Minibinder mutations against a TetR family regulator

A tyrosine in a long loop marks this site on a TetR family transcriptional regulator from Pseudomonadota, with a second tyrosine on a helical surface alongside. All structures and outcomes here are computed predictions, untested by experiment.

Target sequence: MIREAISYSRKLKLGRIKEGEIYSQEKMTETTYRPRVMSERALKTRAKIMDATRAFIVREGVGRLSIDKIVKESGTSKGAFLYHFKNRKALFCALVEEYVDHLNERMNFHMSKYQDAEEPLILGYASWYEDFDKDDGGFAVLGVALLALLLHEPDALKPFHDWYAKVFKMVQDSPIKTPQLLTAIMAFEGFFFTHKMGFDSLDKETKEATWKYIIEQVAPQPKRKTVESSKEKISA

Starting binder sequence: GSNLTPEERAIYEAMGDIALARLFSLLAQEMIAMDLFEKEKSKKKKREYREILYEIDGMKAKTFDTIEEVHEALQ

Co-folded model of the target and the binder:
């Protein structure tokens, strides 16, 4: 293969010179390499593979997944699979990237509602959890199923690790003290995790009261009321 | 599909085997060419490797089309 690739490169070079069809790279292309944009047919095939893989992982877990099973389930060919994904690891990486892109989109959407707040992160998290709590369960279940990659393909989880590193940096950069904000964020993550796992037996009223409490512990308080409020504190 | 003669099916199966082998060869050539491209410091040689990568990408797309044609015929 290496000798074939070198020989092929030499043939292309000689062929261009002899045929006189060499264009200036500066006129036609940049010095960087960008693969061609996929055709609509290729994009549809890729989507079939991704959809079949998500369904398989939710049903059977990442450990039982094989290229042959995904090819069968997606109604595609092994060659079409290899055109899009070099191997099983590349498919897992694409899925984790897709999931993390969704996390970023939802976090940014919810935080944008509170861009004028002193601490938009915790308010966005609370808003995002409520939205996520009403999910049909498919996305949440996929997120949990992808954690099994810790056992099967841990390198594919790098985008997930990088996403949390960004969240923790936002905590550290916040005007709220890190222990207070981090405790609140981790409390919401705990509610999120137990809900995704189906271990959540708390009623809605208890959860909402607890979420309100969490926010009250870290969110800035409204301005104190008038001088009368100050007098009440002094006389106590 | 199911309307293929045994001879027609054998031809499509051979086409599919050849196209798959070609795709694997092109993927290996792409890996080598990309490594050469990324490591190259000369702008002239870097452009030459980029041209090779574009030609490989075009051949991959053509091979993909053949694979899809075979898949449809054998269903």
């Amino acid at each position: 293969m290496i000798r074939e690739a070198i020989s092929y490169s030499r043939k292309l070079k000689l062929g261009r010179i002899k045929e006189g069809e060499i264009y200036s790279q500066e006129k036609m292309t940049e010095t960087t390499y960008r693969p061609r944009v996929m055709s609509e047919r290729a994009l549809k095939t890729r989507a079939k593979i991704m959809d079949a893989t998500r369904a398989f992982i939710v049903r059977e877990g990442v450990g039982r997944l094989s290229i042959d099973k995904i090819v069968k389930e997606s109604g595609t060919s092994k060659g079409a699979f290899l055109y899009h994904f070099k191997n099983r690891k590349a498919l897992f990486c694409a899925l984790v990237e897709e999931y993390v892109d969704h996390l970023n989109e939802r976090m940014n959407f919810h935080m944008s509602k509170y861009q004028d707040a002193e601490e938009p992160l915790i308010l966005g998290y609370a808003s995002w959890y409520e939205d996520f709590d009403k999910d049909d369960g498919g996305f949440a279940v996929l997120g949990v199923a992808l954690l099994a990659l810790l056992l099967h393909e841990p390198d594919a989880l790098k985008p997930f690790h990088d996403w949390y590193a960004k969240v923790f940096k936002m905590v550290q950069d916040s005007p709220i003290k890190t222990p207070q904000l981090l405790t609140a964020i981790m409390a919401f993550e705990g509610f999120f995790f137990t809900h995704k796992m189906g271990f959540d037996s708390l009623d809605k009223e208890t959860k909402e009261a607890t979420w309100k409490y969490i926010i009250e512990q870290v969110a800035p308080q409204p301005k104190r009321k008038t001088v009368e409020s100050s007098k009440e504190k002094i006389s106590a | 599909g199911s309307n293929l003669t045994p001879e027609e099916r054998a031809i499509y199966e051979a086409m599919g085997d050849i196209a798959l082998a070609r795709l694997f060869s092109l993927l290996a050539q792409e890996m080598i060419a990309m490594d050469l491209f990324e490591k190259e410091k000369s702008k002239k040689k870097k452009r030459e490797y980029r041209e090779i990568l574009y030609e490989i990408d075009g051949m991959k797309a053509k091979t993909f089309d053949t694979i899809e044609e075979v898949h449809e015929a054998l269903q």

The target's loop tyrosine, Tyr33, initially meets binder Met34 and Phe37 from helix 1 and Leu53 and Tyr54 from helix 2. Its helical tyrosine, Tyr83, meets binder Leu23 and Phe64. Each design mutates the binder and is compared with the best design so far, at first the starting sequence.

The p.Arg47Leu change in helix 2 is predicted to hurt binding. Arg47 has no steady target contact in the starting design, and the leucine variant cannot be placed reliably, so the contacts do not explain the loss.

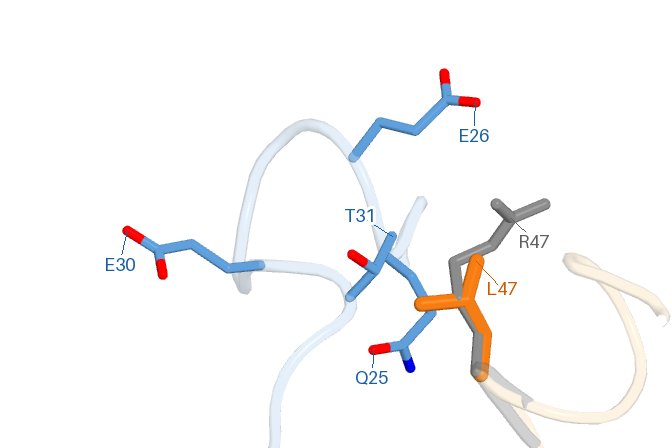
Binder p.Arg47Leu on the earlier pose, with the old side chain gray, the new one orange, and target Gln25, Glu26, Glu30 and Thr31 blue. Dashes in these pictures mark polar contacts in a single prediction; the description keeps to bonds found in a majority of the models.

With p.Ile52Thr, the modelled binder may well bind the target less avidly. Ile52, in helix 2, makes no lasting contact with the target, and the variant's pose is uncertain. A smaller, polar side chain might support the binder's own fold less well.

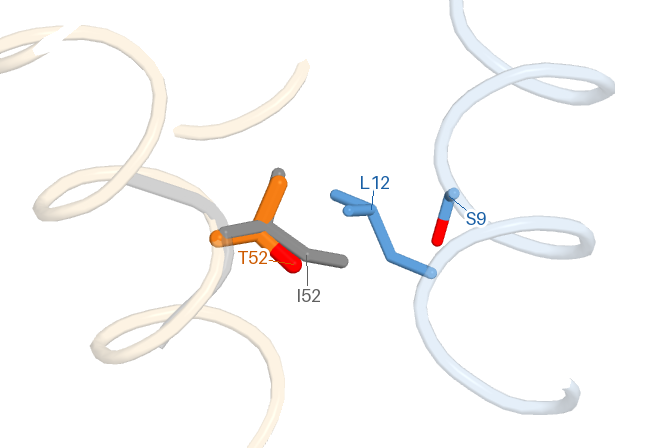
Binder p.Ile52Thr on the earlier pose, with target Ser9 and Leu12.

Predicted affinity following p.Glu48Lys/p.Phe64Asn turns out lower. In helix 2, Glu48 has no regular target partner, whereas Phe64 nestles among target Ala42, Thr45, Ala80 and Tyr83. No dependable complex emerges. Losing the ring is a plausible cause, but its effect cannot be separated from the charge reversal.

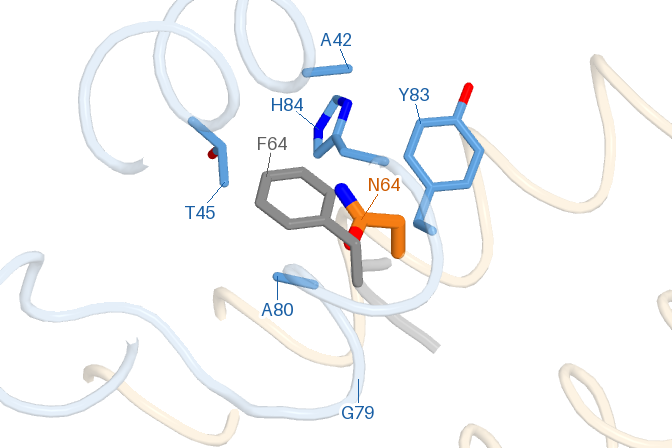
Binder p.Phe64Asn with target Ala42, Thr45, Ala80 and Tyr83.

The p.Tyr54Thr/p.Ala61Gly change is expected to hurt binding. Binder Tyr54 rests against target Tyr33, and Ala61 grazes target Tyr83; the variant has no clear placement. Threonine offers less packing surface and glycine can loosen helix 2, so either could contribute.

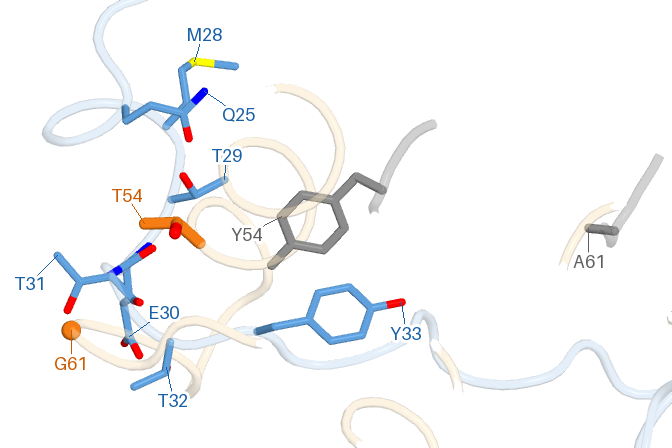
Binder p.Tyr54Thr/p.Ala61Gly on the earlier pose, with target Thr31, Thr32 and Tyr33.

With p.Ala61Lys, predictions suggest the binder may well bind less avidly. A long, charged side chain replaces the methyl group beside target Tyr83, and the pose becomes uncertain. Lysine may be crowded there or repelled by nearby target Arg36.

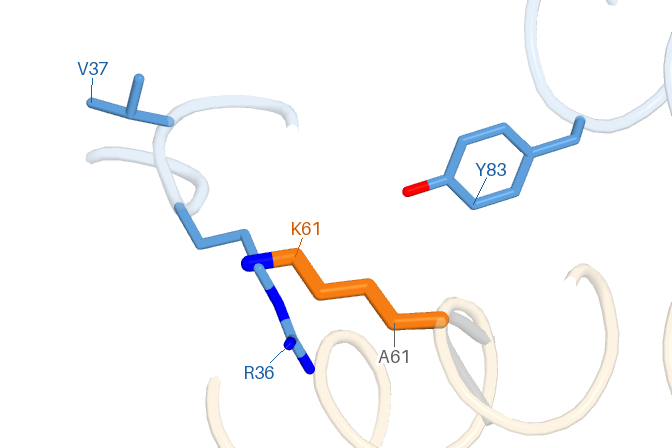
Binder p.Ala61Lys on the earlier pose, with target Arg36, Val37 and Tyr83.

Computed affinity following p.Glu68Tyr turns out lower. Glu68 in helix 2 lies against target Arg41, while the tyrosine variant lacks a trustworthy pose. A flexible acid probably suits this positively charged neighbor better than a bulky ring. The starting sequence remains the best design so far.

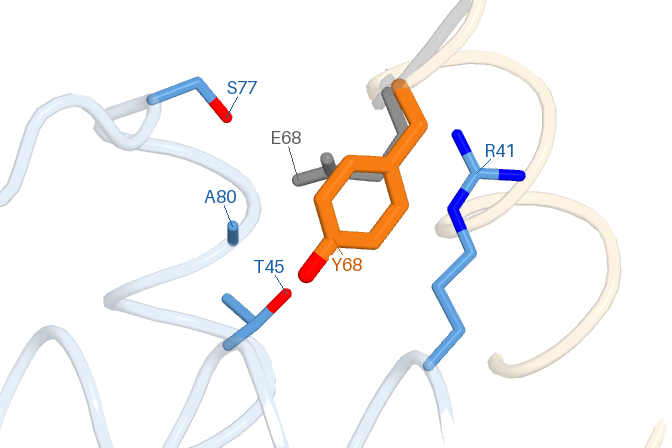
Binder p.Glu68Tyr on the earlier pose, with target Arg41, Thr45, Ser77 and Ala80.

The p.Leu23Met change is predicted to help binding and is carried forward. Leucine in helix 1 touches target Gly79, Leu82 and Tyr83, and methionine keeps only Tyr83. Elsewhere, however, binder Leu20 gains packing against target Lys78, binder Ile67 reaches target Ala80, and binder Arg50 hydrogen bonds to the backbone of target Thr32. The flexible, unbranched methionine may let both helices settle more favorably.

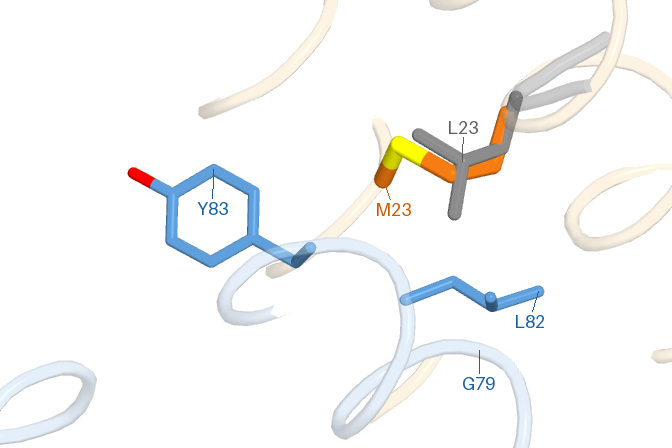
Binder p.Leu23Met with target Gly79, Leu82 and Tyr83.

With p.His71Ile, the modelled binder may well bind far less avidly. Near the end of helix 2, His71 hydrogen bonds to the backbone of target Gly75 and leans on target Thr76 and Ser77. The variant cannot be positioned with confidence. Isoleucine's side chain cannot form that bond, which probably costs the binder an anchor on this loop.

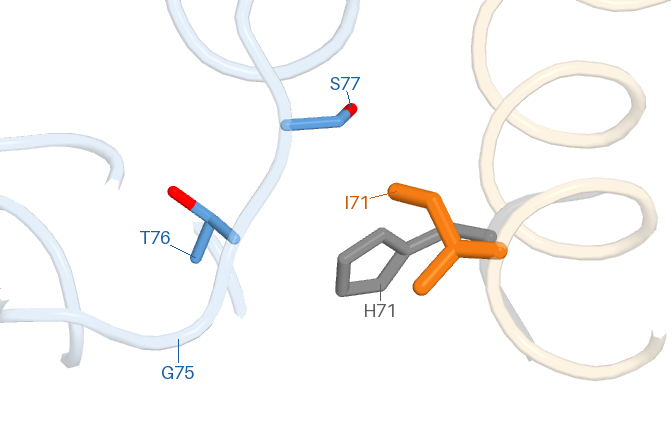
Binder p.His71Ile on the earlier pose, with target Gly75, Thr76 and Ser77.

Predicted affinity following p.Met31Asp turns out much higher. Met31 in helix 1 has no steady target partner, but aspartate forms a salt bridge with target Lys86. Pairing opposite charges at a previously idle position likely explains the gain. The best design so far now carries p.Leu23Met/p.Met31Asp.

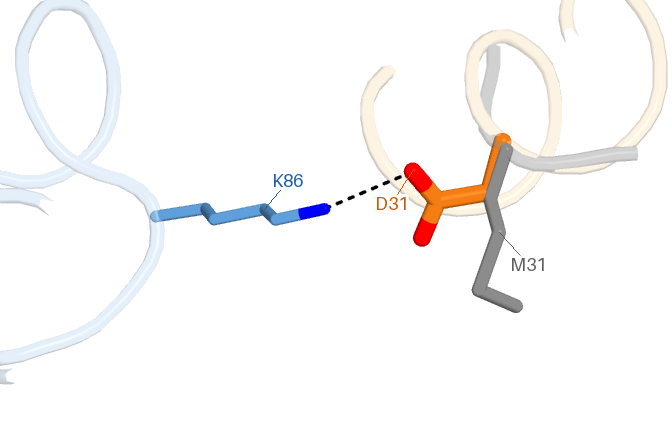
Binder p.Met31Asp with target Lys86.

The p.Asp57Leu/p.Phe64Gln change is computed to hurt binding severely. In helix 2, Asp57 touches target Pro35 and hydrogen bonds to the backbone of target Arg36, while Phe64 by now reaches target Arg41 as well as its original partners. No reliable pose remains. Leucine lacks the hydrogen bond acceptor and glutamine lacks the ring, and either loss could matter.

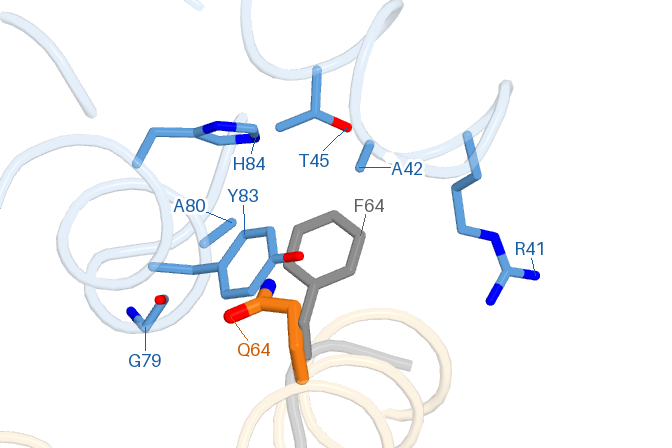
Binder p.Phe64Gln on the earlier pose, with target Arg41, Ala42, Thr45, Ala80 and Tyr83.

With p.Lys43Asn/p.Arg50Gln, the binder is expected to bind much as before, and the pair is not kept. In helix 2, Lys43 lies against target Glu30, whereas asparagine only brushes target Thr31. Arg50 meets target Tyr33 and bonds to the backbone of target Thr29; glutamine bonds to that of target Thr32 instead. Binder Asp57 also gains a salt bridge with target Arg36, so gains may offset losses.

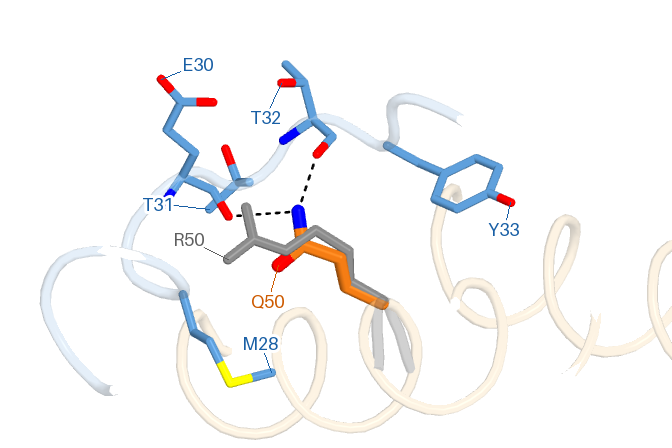
Binder p.Arg50Gln, with the old binder laid onto the new pose, beside target Glu30, Thr31, Thr32 and Tyr33.

Modelled affinity following p.Phe64Ile turns out much lower. The ring that spans target Arg41, Ala42, Thr45, Ala80 and Tyr83 is gone, and the complex is poorly defined. This design isolates position 64 and suggests that hydrophobicity alone is insufficient: a shorter, branched side chain probably cannot cover the same surface.

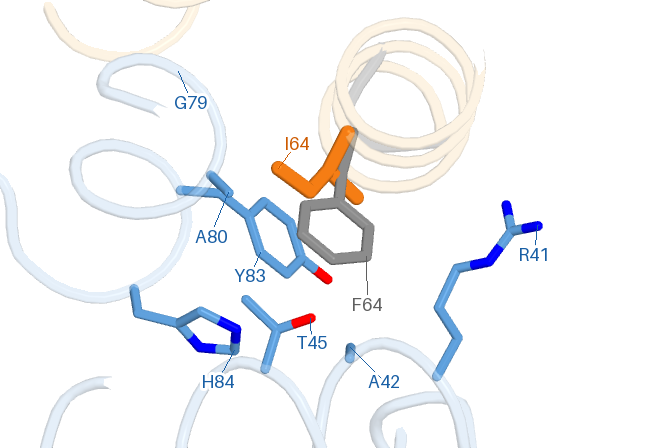
Binder p.Phe64Ile on the earlier pose, with target Arg41, Ala42, Thr45, Ala80 and Tyr83.

The p.Leu20Phe/p.Arg50Pro change is predicted to hurt binding greatly. Leu20 in helix 1 contacts target Lys78, and binder Arg50 holds target Thr29 and Tyr33; the variant has no convincing placement. Proline probably disturbs helix 2 as well as removing the hydrogen bond, though the larger residue at position 20 may also contribute.

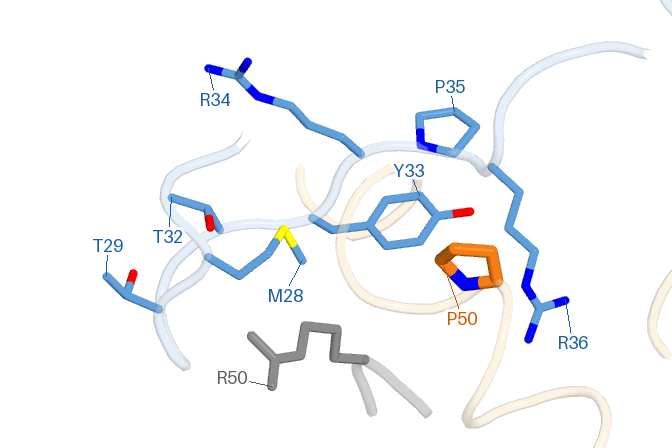
Binder p.Arg50Pro on the earlier pose, with target Thr29, Thr32 and Tyr33.

With p.Phe24Glu/p.Phe37His, the modelled binder may well bind more avidly, and both helix 1 mutations are carried forward. Phe24 presses against target Leu82, which glutamate hardly reaches. Phe37 covers target Thr31, Thr32 and Tyr33, whereas histidine hydrogen bonds to the backbone of target Thr31. Binder Arg50 gains packing along target Glu30, Thr31 and Thr32. A smaller, polar ring may suit the loop's exposed backbone, but neither mutation is tested alone.

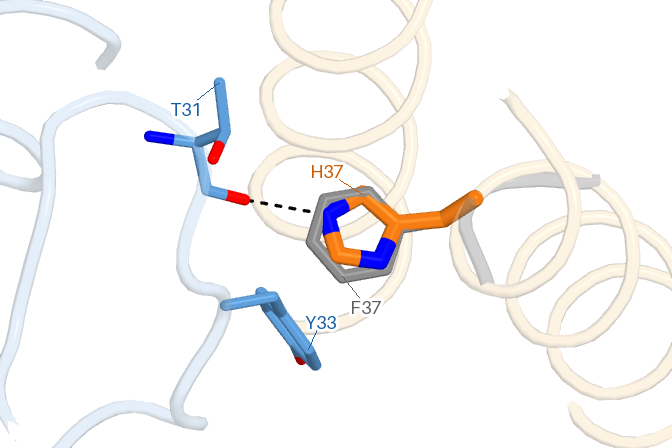
Binder p.Phe37His, with the old binder laid onto the new pose, beside target Thr31 and Tyr33.

Computed affinity following p.Ala61Met/p.Phe64His turns out far lower. Methionine reaches target Arg36 and Tyr83, where alanine only skims the tyrosine. Histidine keeps target Ala42, Ala80 and Tyr83 but loses Arg41 and Thr45. Farther away, binder Met34 leaves target Tyr33, and binder Arg50 loses its bond to the backbone of target Thr32. Added bulk at 61, a smaller polar ring at 64, or both may shift the binder unfavorably.

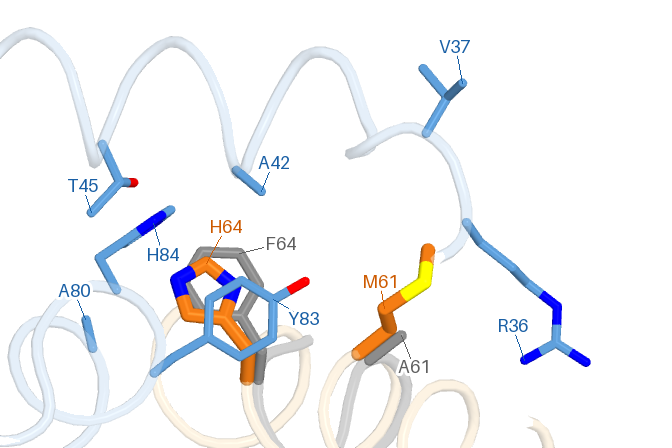
Binder p.Ala61Met/p.Phe64His with target Arg36, Ala42, Thr45, Ala80 and Tyr83.

The p.Asp65Gln/p.His71Ser change in helix 2 is expected to hurt binding. Asp65 forms a salt bridge with target Arg41, while glutamine finds no lasting partner. Serine gives up histidine's hold on target Gly75 and Thr76 and scarcely meets Ser77. Target Arg41 gains a salt bridge with binder Glu68 but loses its packing with binder Phe64. The new bridge apparently cannot make up for the combined losses.

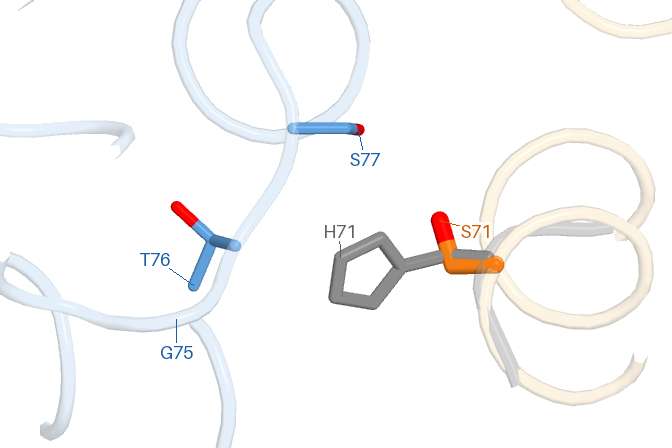
Binder p.His71Ser with target Gly75, Thr76 and Ser77.

The best design overall carries p.Leu23Met/p.Phe24Glu/p.Met31Asp/p.Phe37His. It has a confidently modelled interface and is predicted to bind far better than the start.

Final binder sequence: GSNLTPEERAIYEAMGDIALARMESLLAQEDIAMDLHEKEKSKKKKREYREILYEIDGMKAKTFDTIEEVHEALQ

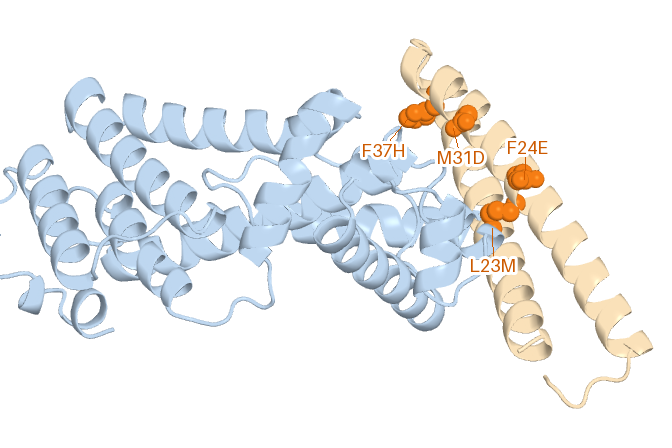
The final complex, with the target pale blue, the binder pale orange and the side chains that differ from the start as orange spheres.

On the target's helical surface, the predictions favor phenylalanine at binder position 64, among target Ala42, Thr45, Ala80 and Tyr83, with flexible methionine at 23 and small alanine at 61. They also favor acids facing the target's basic residues, most clearly binder Asp31 opposite target Lys86, and also binder Glu68 and perhaps Asp65 beside target Arg41.

Along the target's loops, the favored design offers side chains that hydrogen bond to backbone: binder His71 to target Gly75, binder Asp57 to target Arg36, and binder His37 to target Thr31, although His37 is supported only together with Glu24. Binder Arg50 does similar work, and glutamine there appears tolerated alongside Asn43. Binder Met34, Leu53 and Tyr54 supply the packing around target Tyr33.

The predictions argue against trading binder Phe64 for a branched or polar residue, removing the hydrogen bond of His71, placing lysine at 61, and probably putting proline or glycine into helix 2. They also favor keeping binder Ile52 and Arg47, although both look idle at first; in the final complex, Arg47 forms a salt bridge with target Glu30.